The target is an outer membrane protein from Megasphaera.

Target sequence: MKLKKQLASLAVMGMMSLVAASSAFASGVGYVNFDTLVQSHKDFPKVSAQMQAAVKDANEQFAKKAPKMKTDQERQNLGRELAQNLSKLENKLIVPIEKDVVSKVDQVRKDKGLDCIVAQGAIISGNENATDETEAVKALLK

Starting binder sequence: SKEVVDRAIEVAEGMGSFYLSQQFKETYKKNPEILDDIKEAIKKADGDEDLLFLMAQLFYLYKKRDN

In silico complex, binder last:
Amino acid sequence: MKLKKQLASLAVMGMMSLVAASSAFASGVGYVNFDTLVQSHKDFPKVSAQMQAAVKDANEQFAKKAPKMKTDQERQNLGRELAQNLSKLENKLIVPIEKDVVSKVDQVRKDKGLDCIVAQGAIISGNENATDETEAVKALLK
Amino acid sequence: SKEVVDRAIEVAEGMGSFYLSQQFKETYKKNPEILDDIKEAIKKADGDEDLLFLMAQLFYLYKKRDN
Repeated sequence: MKLKKQLASLAVMGMMSLVAASSAFASGVGYVNFDTLVQSHKDFPKVSAQMQAAVKDANEQFAKKAPKMKTDQERQNLGRELAQNLSKLENKLIVPIEKDVVSKVDQVRKDKGLDCIVAQGAIISGNENATDETEAVKALLK
Repeated sequence: SKEVVDRAIEVAEGMGSFYLSQQFKETYKKNPEILDDIKEAIKKADGDEDLLFLMAQLFYLYKKRDN
């Protein structure tokens, strides 16, 4: 009888410890600085170099074509076209990097057992309960 | 002023130009005198796309000068 009570007490304490451990493993929230992760990506220097070259080329095209135009409106239309082309090119080059960053953020979320990882600026309240995962993700983007 | 620089950055970000936005921030940090050129670009620009191109020209000129 006394041994059964001791075993039942140990089982209850074990269950209480398991419940407490389960509460300690409650899911959490992480956050990242997304702009920092994009800029830390291994392909970002190549994208930066490509954009610098595209800006140089746009400036050279403007210098060649603008003097041959008859109106200020035509020159402004040329500048607008060049800006649109730069924006389209950047979008094409940056989207693959953004997708890879999101993939690595999700990997860190899974590895650490978090419910979600949000952009740093999205947290309105409860920042002290969220963990900065920027450096963990950054290590995967080398 | 800071308001003028913030306007130029907002235009670049509104057009989805992450690279140019970051380059404007870096160039202003290293070359605060660019503010006068940005003020002129804002006056001359006819819309946000025109301003974006003028800012791209300024970025290129200051990056070239820094080399």

All structures here are computed models of the binder with its target, so every binding outcome is a prediction rather than a measurement.

What happens on mutating binder Phe18 to His? In helix 2, Phe18 rests against target Asp35, Val38, Gln39, Phe44 and Ile94, and its backbone hydrogen-bonds to target Glu90.

Prediction: The mutation is expected to improve binding greatly, and this variant becomes the parent, the design that carries forward. His18 keeps much of the packing and hydrogen-bonds to target Asp35, while binder Ser21 gains bonds to target Asp35 and Gln39. A polar ring probably suits this partly oily, partly polar site.

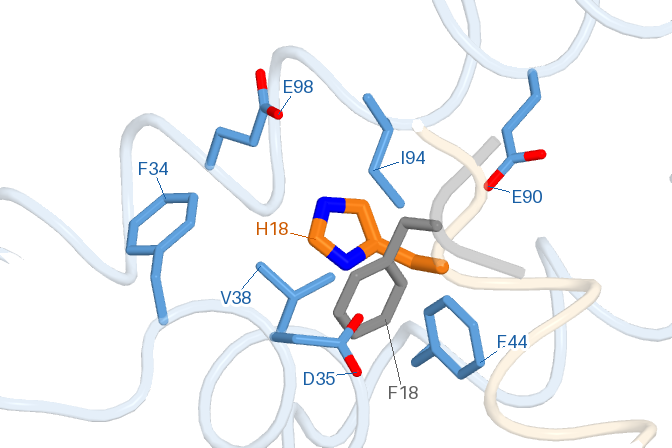
Binder Phe18 to His, with the old side chain gray, the new one orange, and target residues including Asp35, Val38 and Phe44 blue. Dashes in these pictures mark polar contacts in a single prediction; the text follows the consensus of the predictions, so the two can differ.

Binder Ser21 now hydrogen-bonds to target Asp35 and Gln39. What does Ser21 to Lys do?

Prediction: Modelled binding is essentially unchanged, and the parent stays. Lys21 forms a salt bridge with target Asp35, but binder His18 loses its hydrogen bond to that residue, so gain and loss may cancel.

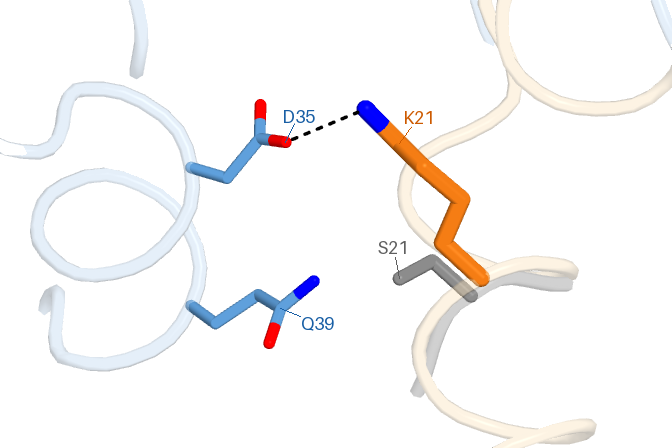
Binder Ser21 to Lys, beside target Asp35 and Gln39.

In helix 4, binder Phe53 lies against target Phe62, Gly79 and Leu82. How does Phe53 to Glu fare?

Prediction: It is predicted to destabilize the complex severely. No reliable binding arrangement emerges, plausibly because burying a carboxylate against this nonpolar patch is costly.

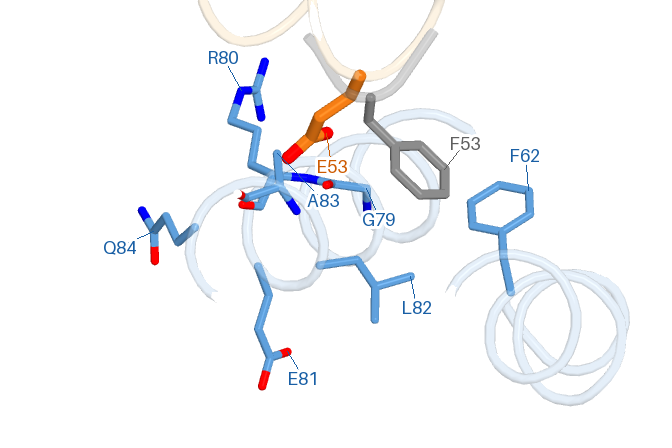
Binder Phe53 to Glu, overlaid on the parent's pose near target Phe62, Gly79 and Leu82.

What if binder His18 to Phe is paired with Tyr19 to Phe? His18 hydrogen-bonds to target Asp35, while Tyr19 touches target Ser48, Met51 and Gln52.

Prediction: Together they are predicted to impair binding heavily, leaving the binder's placement uncertain. Undoing the favorable histidine probably contributes, and the cost of removing the tyrosine hydroxyl cannot be separated out.

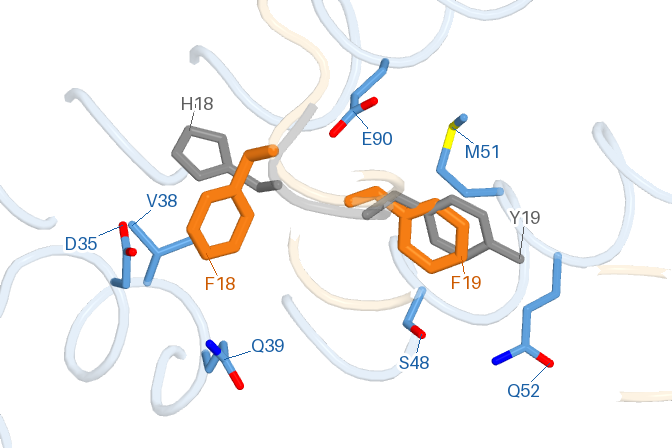
Binder His18 to Phe and Tyr19 to Phe, near target Asp35, Ser48, Met51 and Glu90.

Binder Lys25, in helix 2, hydrogen-bonds to target Gln39. What follows from Lys25 to Gln?

Prediction: The mutation is predicted to impair binding. Gln25 only grazes target Asp35 and Gln39, suggesting that lysine's reach or positive charge is useful here.

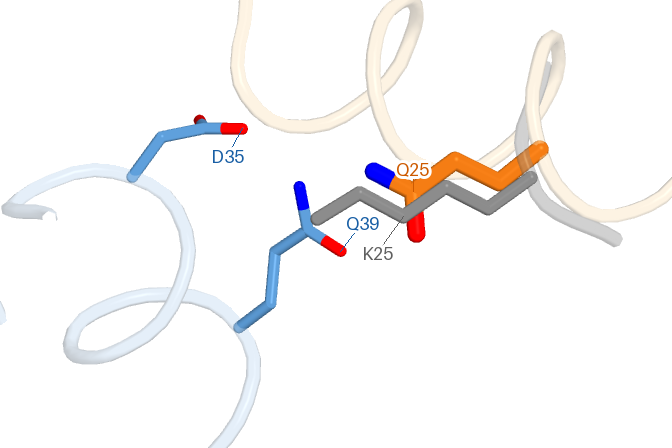
Binder Lys25 to Gln, with target Asp35 and Gln39.

How about binder His18 to Val together with Gln22 to Val? His18 contacts target Asp35, Val38 and Phe44. A helical turn away, Gln22 leans on target Gln39 and Phe44 and hydrogen-bonds to Ser48.

Prediction: The pair is expected to destabilize the complex greatly, and no dependable pose results. Valine is short, cannot hydrogen-bond through its side chain and is a poor helix former, so either mutation could be responsible.

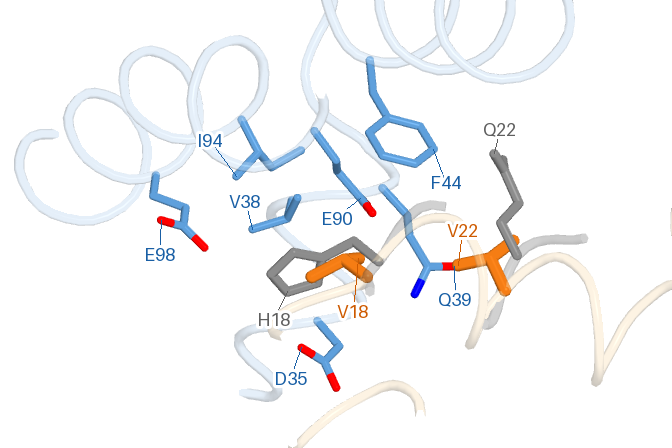
Binder His18 to Val and Gln22 to Val, near target Asp35, Val38, Gln39 and Phe44.

What does binder Gln22 to Phe do alone, replacing the amide that bonds to target Ser48 with a ring?

Prediction: This variant is predicted to have impaired binding. Phe22 still meets target Gln39 and Phe44, but the Ser48 bond is gone and binder His18 loses contact with target Phe44. The bulky ring may disturb its neighbor's fit.

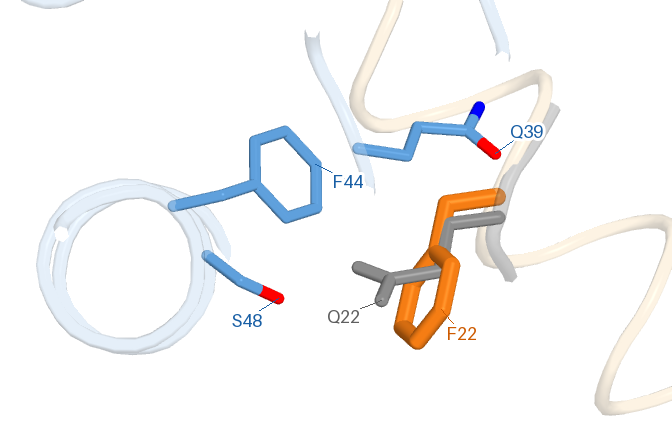
Binder Gln22 to Phe, with target Gln39, Phe44 and Ser48.

And binder Gln22 to Asn, which offers the same amide to target Gln39, Phe44 and Ser48?

Prediction: The modelled complex is strongly destabilized, with no trustworthy placement of the binder. Asparagine is one carbon shorter and may be unable to reproduce glutamine's contacts in this parent.

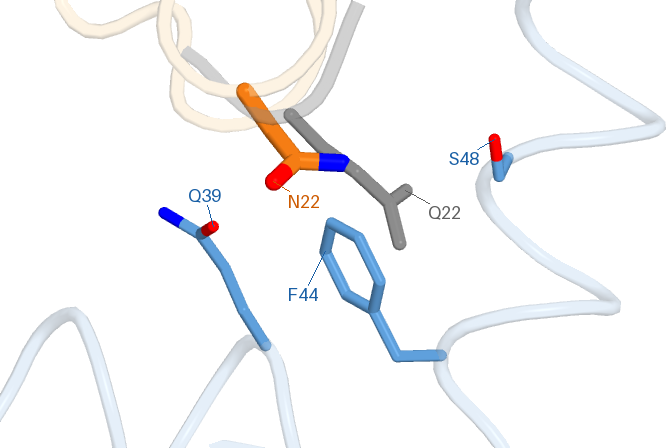
Binder Gln22 to Asn, with target Gln39, Phe44 and Ser48.

Binder His18 sits against target Val38 and Phe44 and bonds to the acidic Asp35. What comes of His18 to Lys?

Prediction: Lysine is predicted to impair binding greatly. It touches the same residues and forms a salt bridge with target Asp35, while binder Glu13 and Ser21 lose their contacts there. These shifts hardly explain so large an effect, but histidine's compact ring may matter more than a full charge.

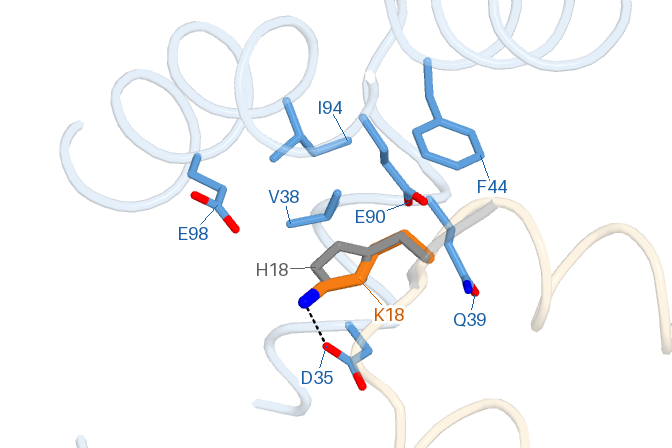
Binder His18 to Lys, among target Asp35, Val38, Gln39 and Phe44.

In helix 4, binder Asp50 hydrogen-bonds to target Gln76, and binder Tyr60 lies along target Lys56 and Asn59. What happens with Asp50 to Gln plus Tyr60 to Asn?

Prediction: A large destabilization of the complex is predicted, and the binder has no well-defined position. Losing the tyrosine's broad surface is a possible cause, though neither mutation is tested alone.

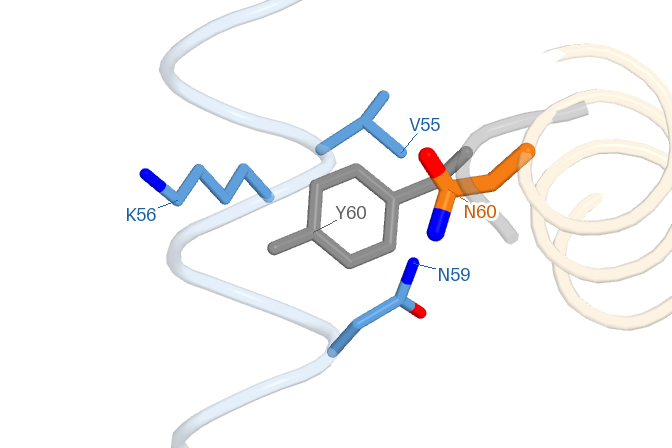
Binder Tyr60 to Asn, near target Val55, Lys56 and Asn59.

What about binder Phe53 to Leu with Tyr60 to Gln? The former ring covers target Phe62, Gly79 and Leu82, and the latter target Lys56 and Asn59.

Prediction: The combination is expected to impair binding severely. The model is too uncertain to show new contacts. Removing both rings probably strips packing from helix 4, but each one's share is unknown.

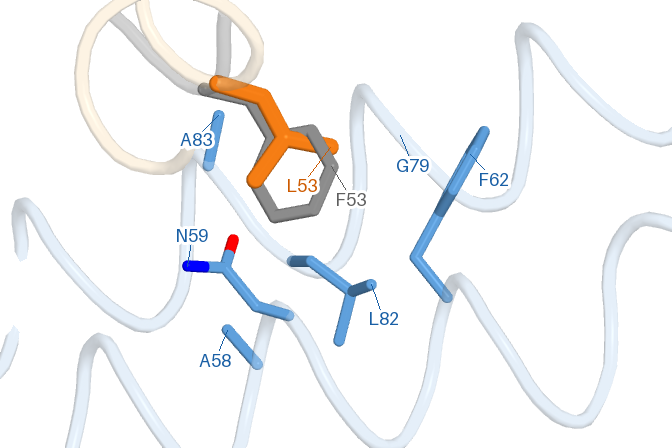
Binder Phe53 to Leu, near target Phe62, Gly79 and Leu82.

Binder Leu52, also in helix 4, touches target Ala83. How does the complex respond to Leu52 to Ile?

Prediction: It is predicted to be greatly destabilized, with no convincing pose. The parent's modest contact does not explain this, although branching next to the backbone might strain the helix or its packing.

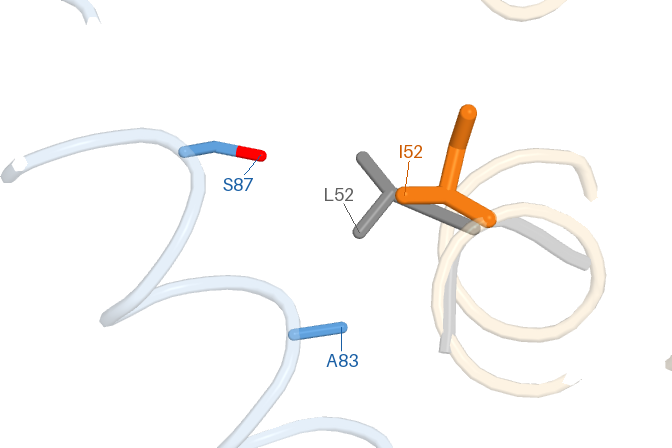
Binder Leu52 to Ile, beside target Ala83 and Ser87.

What is the effect of binder Tyr60 to Glu, where the ring lies against target Lys56 and Asn59?

Prediction: Glutamate is predicted to impair binding. It touches target Val55 instead and forms no salt bridge with Lys56, so this stretch seems to favor a broad ring over an opposite charge.

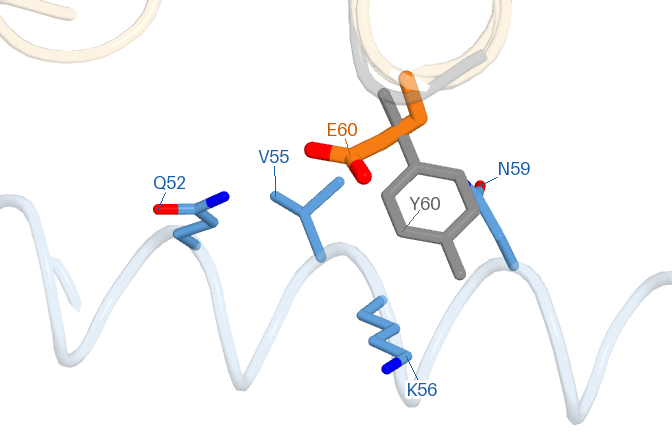
Binder Tyr60 to Glu, with target Gln52, Val55, Lys56 and Asn59.

Binder Asp50 hydrogen-bonds to target Gln76. What does Asp50 to Tyr bring?

Prediction: It is predicted to stabilize the complex, and this variant is the new parent. Tyr50 settles against target Gln76 and Gly79, and the backbones of binder Lys44 and Asp46 bond to that glutamine. The ring probably fills space beside the glycine. Elsewhere, binder Gln22 and Lys25 lose their hydrogen bonds to target Ser48 and Gln39, respectively.

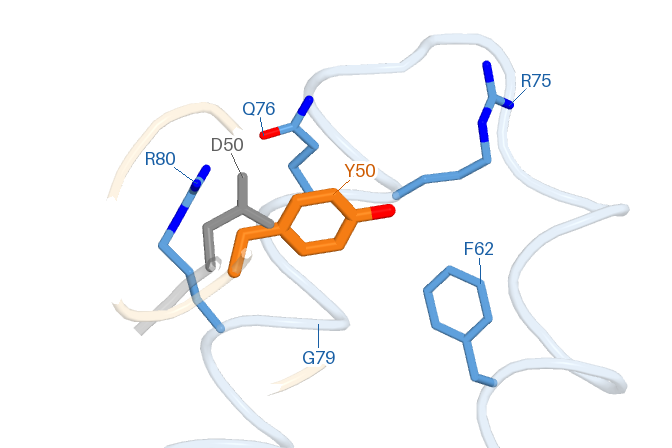
Binder Asp50 to Tyr, near target Gln76, Gly79 and Arg80.

In this parent, binder Phe53 still covers target Phe62, Gly79 and Leu82. How does Phe53 to Asn turn out?

Prediction: The mutation is expected to impair binding sharply, and the binder cannot be placed reliably. A neutral polar residue fares as poorly as glutamate, which points to a need for a large hydrophobic side chain.

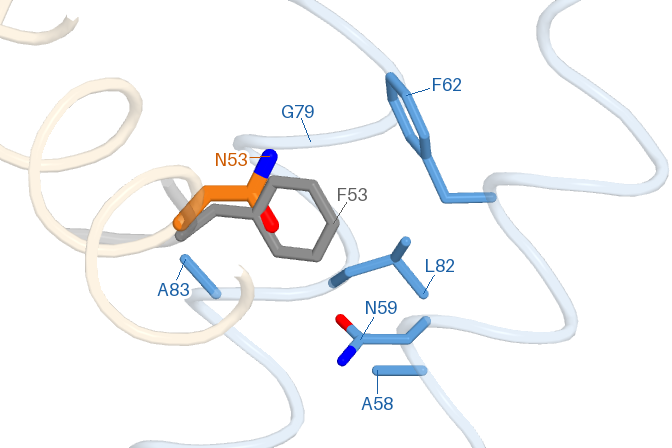
Binder Phe53 to Asn, overlaid on the parent's pose near target Phe62, Gly79 and Leu82.

What happens when binder Ser21 to Lys is combined with Leu52 to Phe? Here Ser21 hydrogen-bonds to target Asp35, and Leu52 just brushes target Ala83 and Ser87.

Prediction: The pair is predicted to improve binding, and both mutations join the parent. Lys21 makes a salt bridge with target Asp35, while Phe52 and binder Met15 press against target Ala83. Binder Lys25, however, loses a salt bridge to target Asp35. Since Lys21 makes little difference in an earlier parent, fuller packing around Phe52 may be the cause, but no variant isolates it.

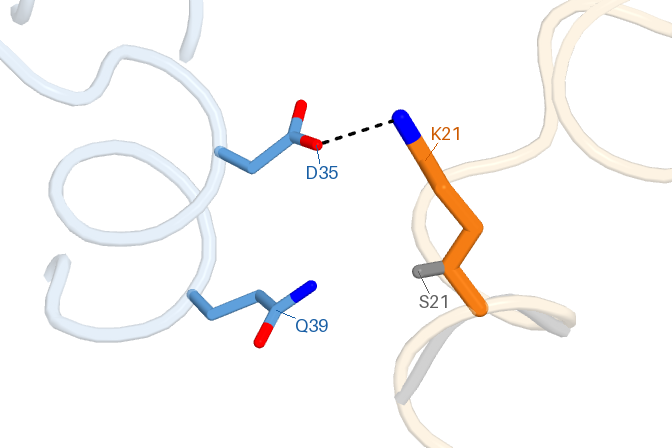
Binder Ser21 to Lys, next to target Asp35 and Gln39.

Binder Gln22 now rests on target Gln39 and Phe44. What does Gln22 to Asn do in this setting?

Prediction: Computed binding stays about level, and the parent keeps Gln22. Asn22 holds the same contacts, and binder Lys63 gains a hydrogen bond to target Gln52. Shortening may be tolerated because this parent already lacks the bond to target Ser48, or because it has more support elsewhere.

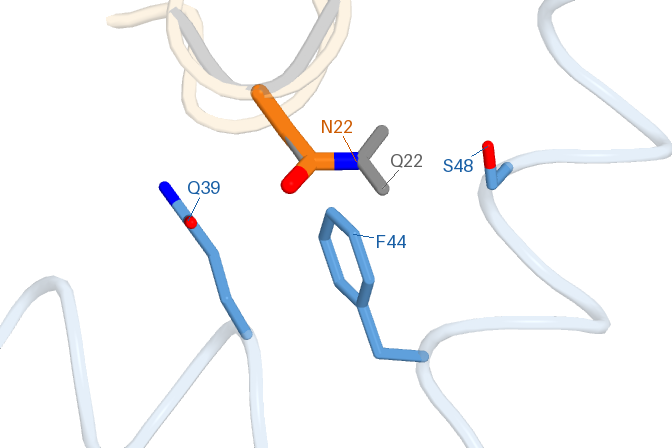
Binder Gln22 to Asn, beside target Gln39, Phe44 and Ser48.

Binder Gly16, in the loop before helix 2, lightly contacts target Glu90 and Asn91. What results from Gly16 to Tyr?

Prediction: Tyrosine is predicted to destabilize the complex greatly, and no clear pose is found. The loop may need glycine's backbone flexibility, or simply lack room for a ring.

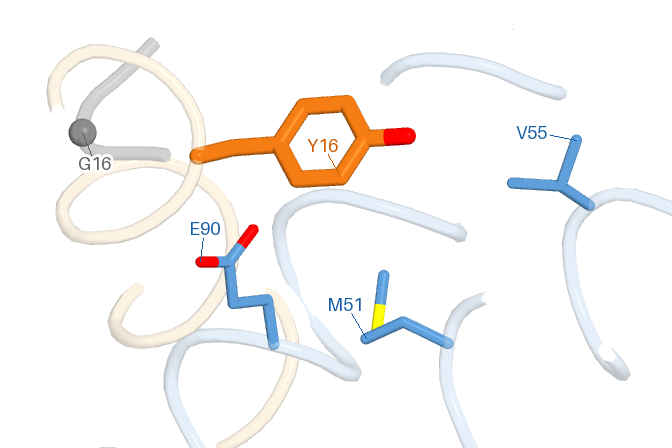
Binder Gly16 to Tyr, overlaid on the parent's pose near target Met51, Val55 and Glu90.

The best design carries Phe18 to His, Ser21 to Lys, Asp50 to Tyr and Leu52 to Phe. Together they are predicted to improve binding greatly over the start, with a confidently modelled interface.

Final binder sequence: SKEVVDRAIEVAEGMGSHYLKQQFKETYKKNPEILDDIKEAIKKADGDEYLFFLMAQLFYLYKKRDN

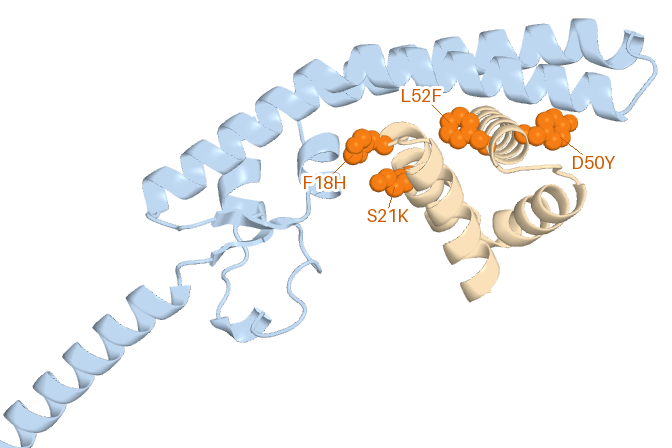
The whole final complex, with the target pale blue, the binder pale orange and side chains that differ from the start as orange spheres.

So what does this target want from a binder? On binder helix 2, the predictions favor histidine at position 18, a compact polar ring against target Asp35, Val38 and Phe44, over phenylalanine or lysine. Binder position 21 can engage target Asp35 with serine or lysine, and position 25 prefers lysine to glutamine. Glutamine is the safest choice at 22, where tolerance of asparagine depends on the parent. The best model also holds target Glu90 through binder Ser17 and the backbones of His18 and Tyr19.

On binder helix 4, the predictions favor an aromatic face: Tyr50 on target Gln76 and Gly79, Phe53 on target Ala58, Phe62, Gly79 and Leu82, and Tyr60 along target Gln52, Val55 and Lys56. Binder Phe52 on target Ala83 probably helps too. In the binder, the predictions argue against polar replacements at 53, glutamate at 60, isoleucine at 52, phenylalanine at 22 and a bulky ring in place of Gly16.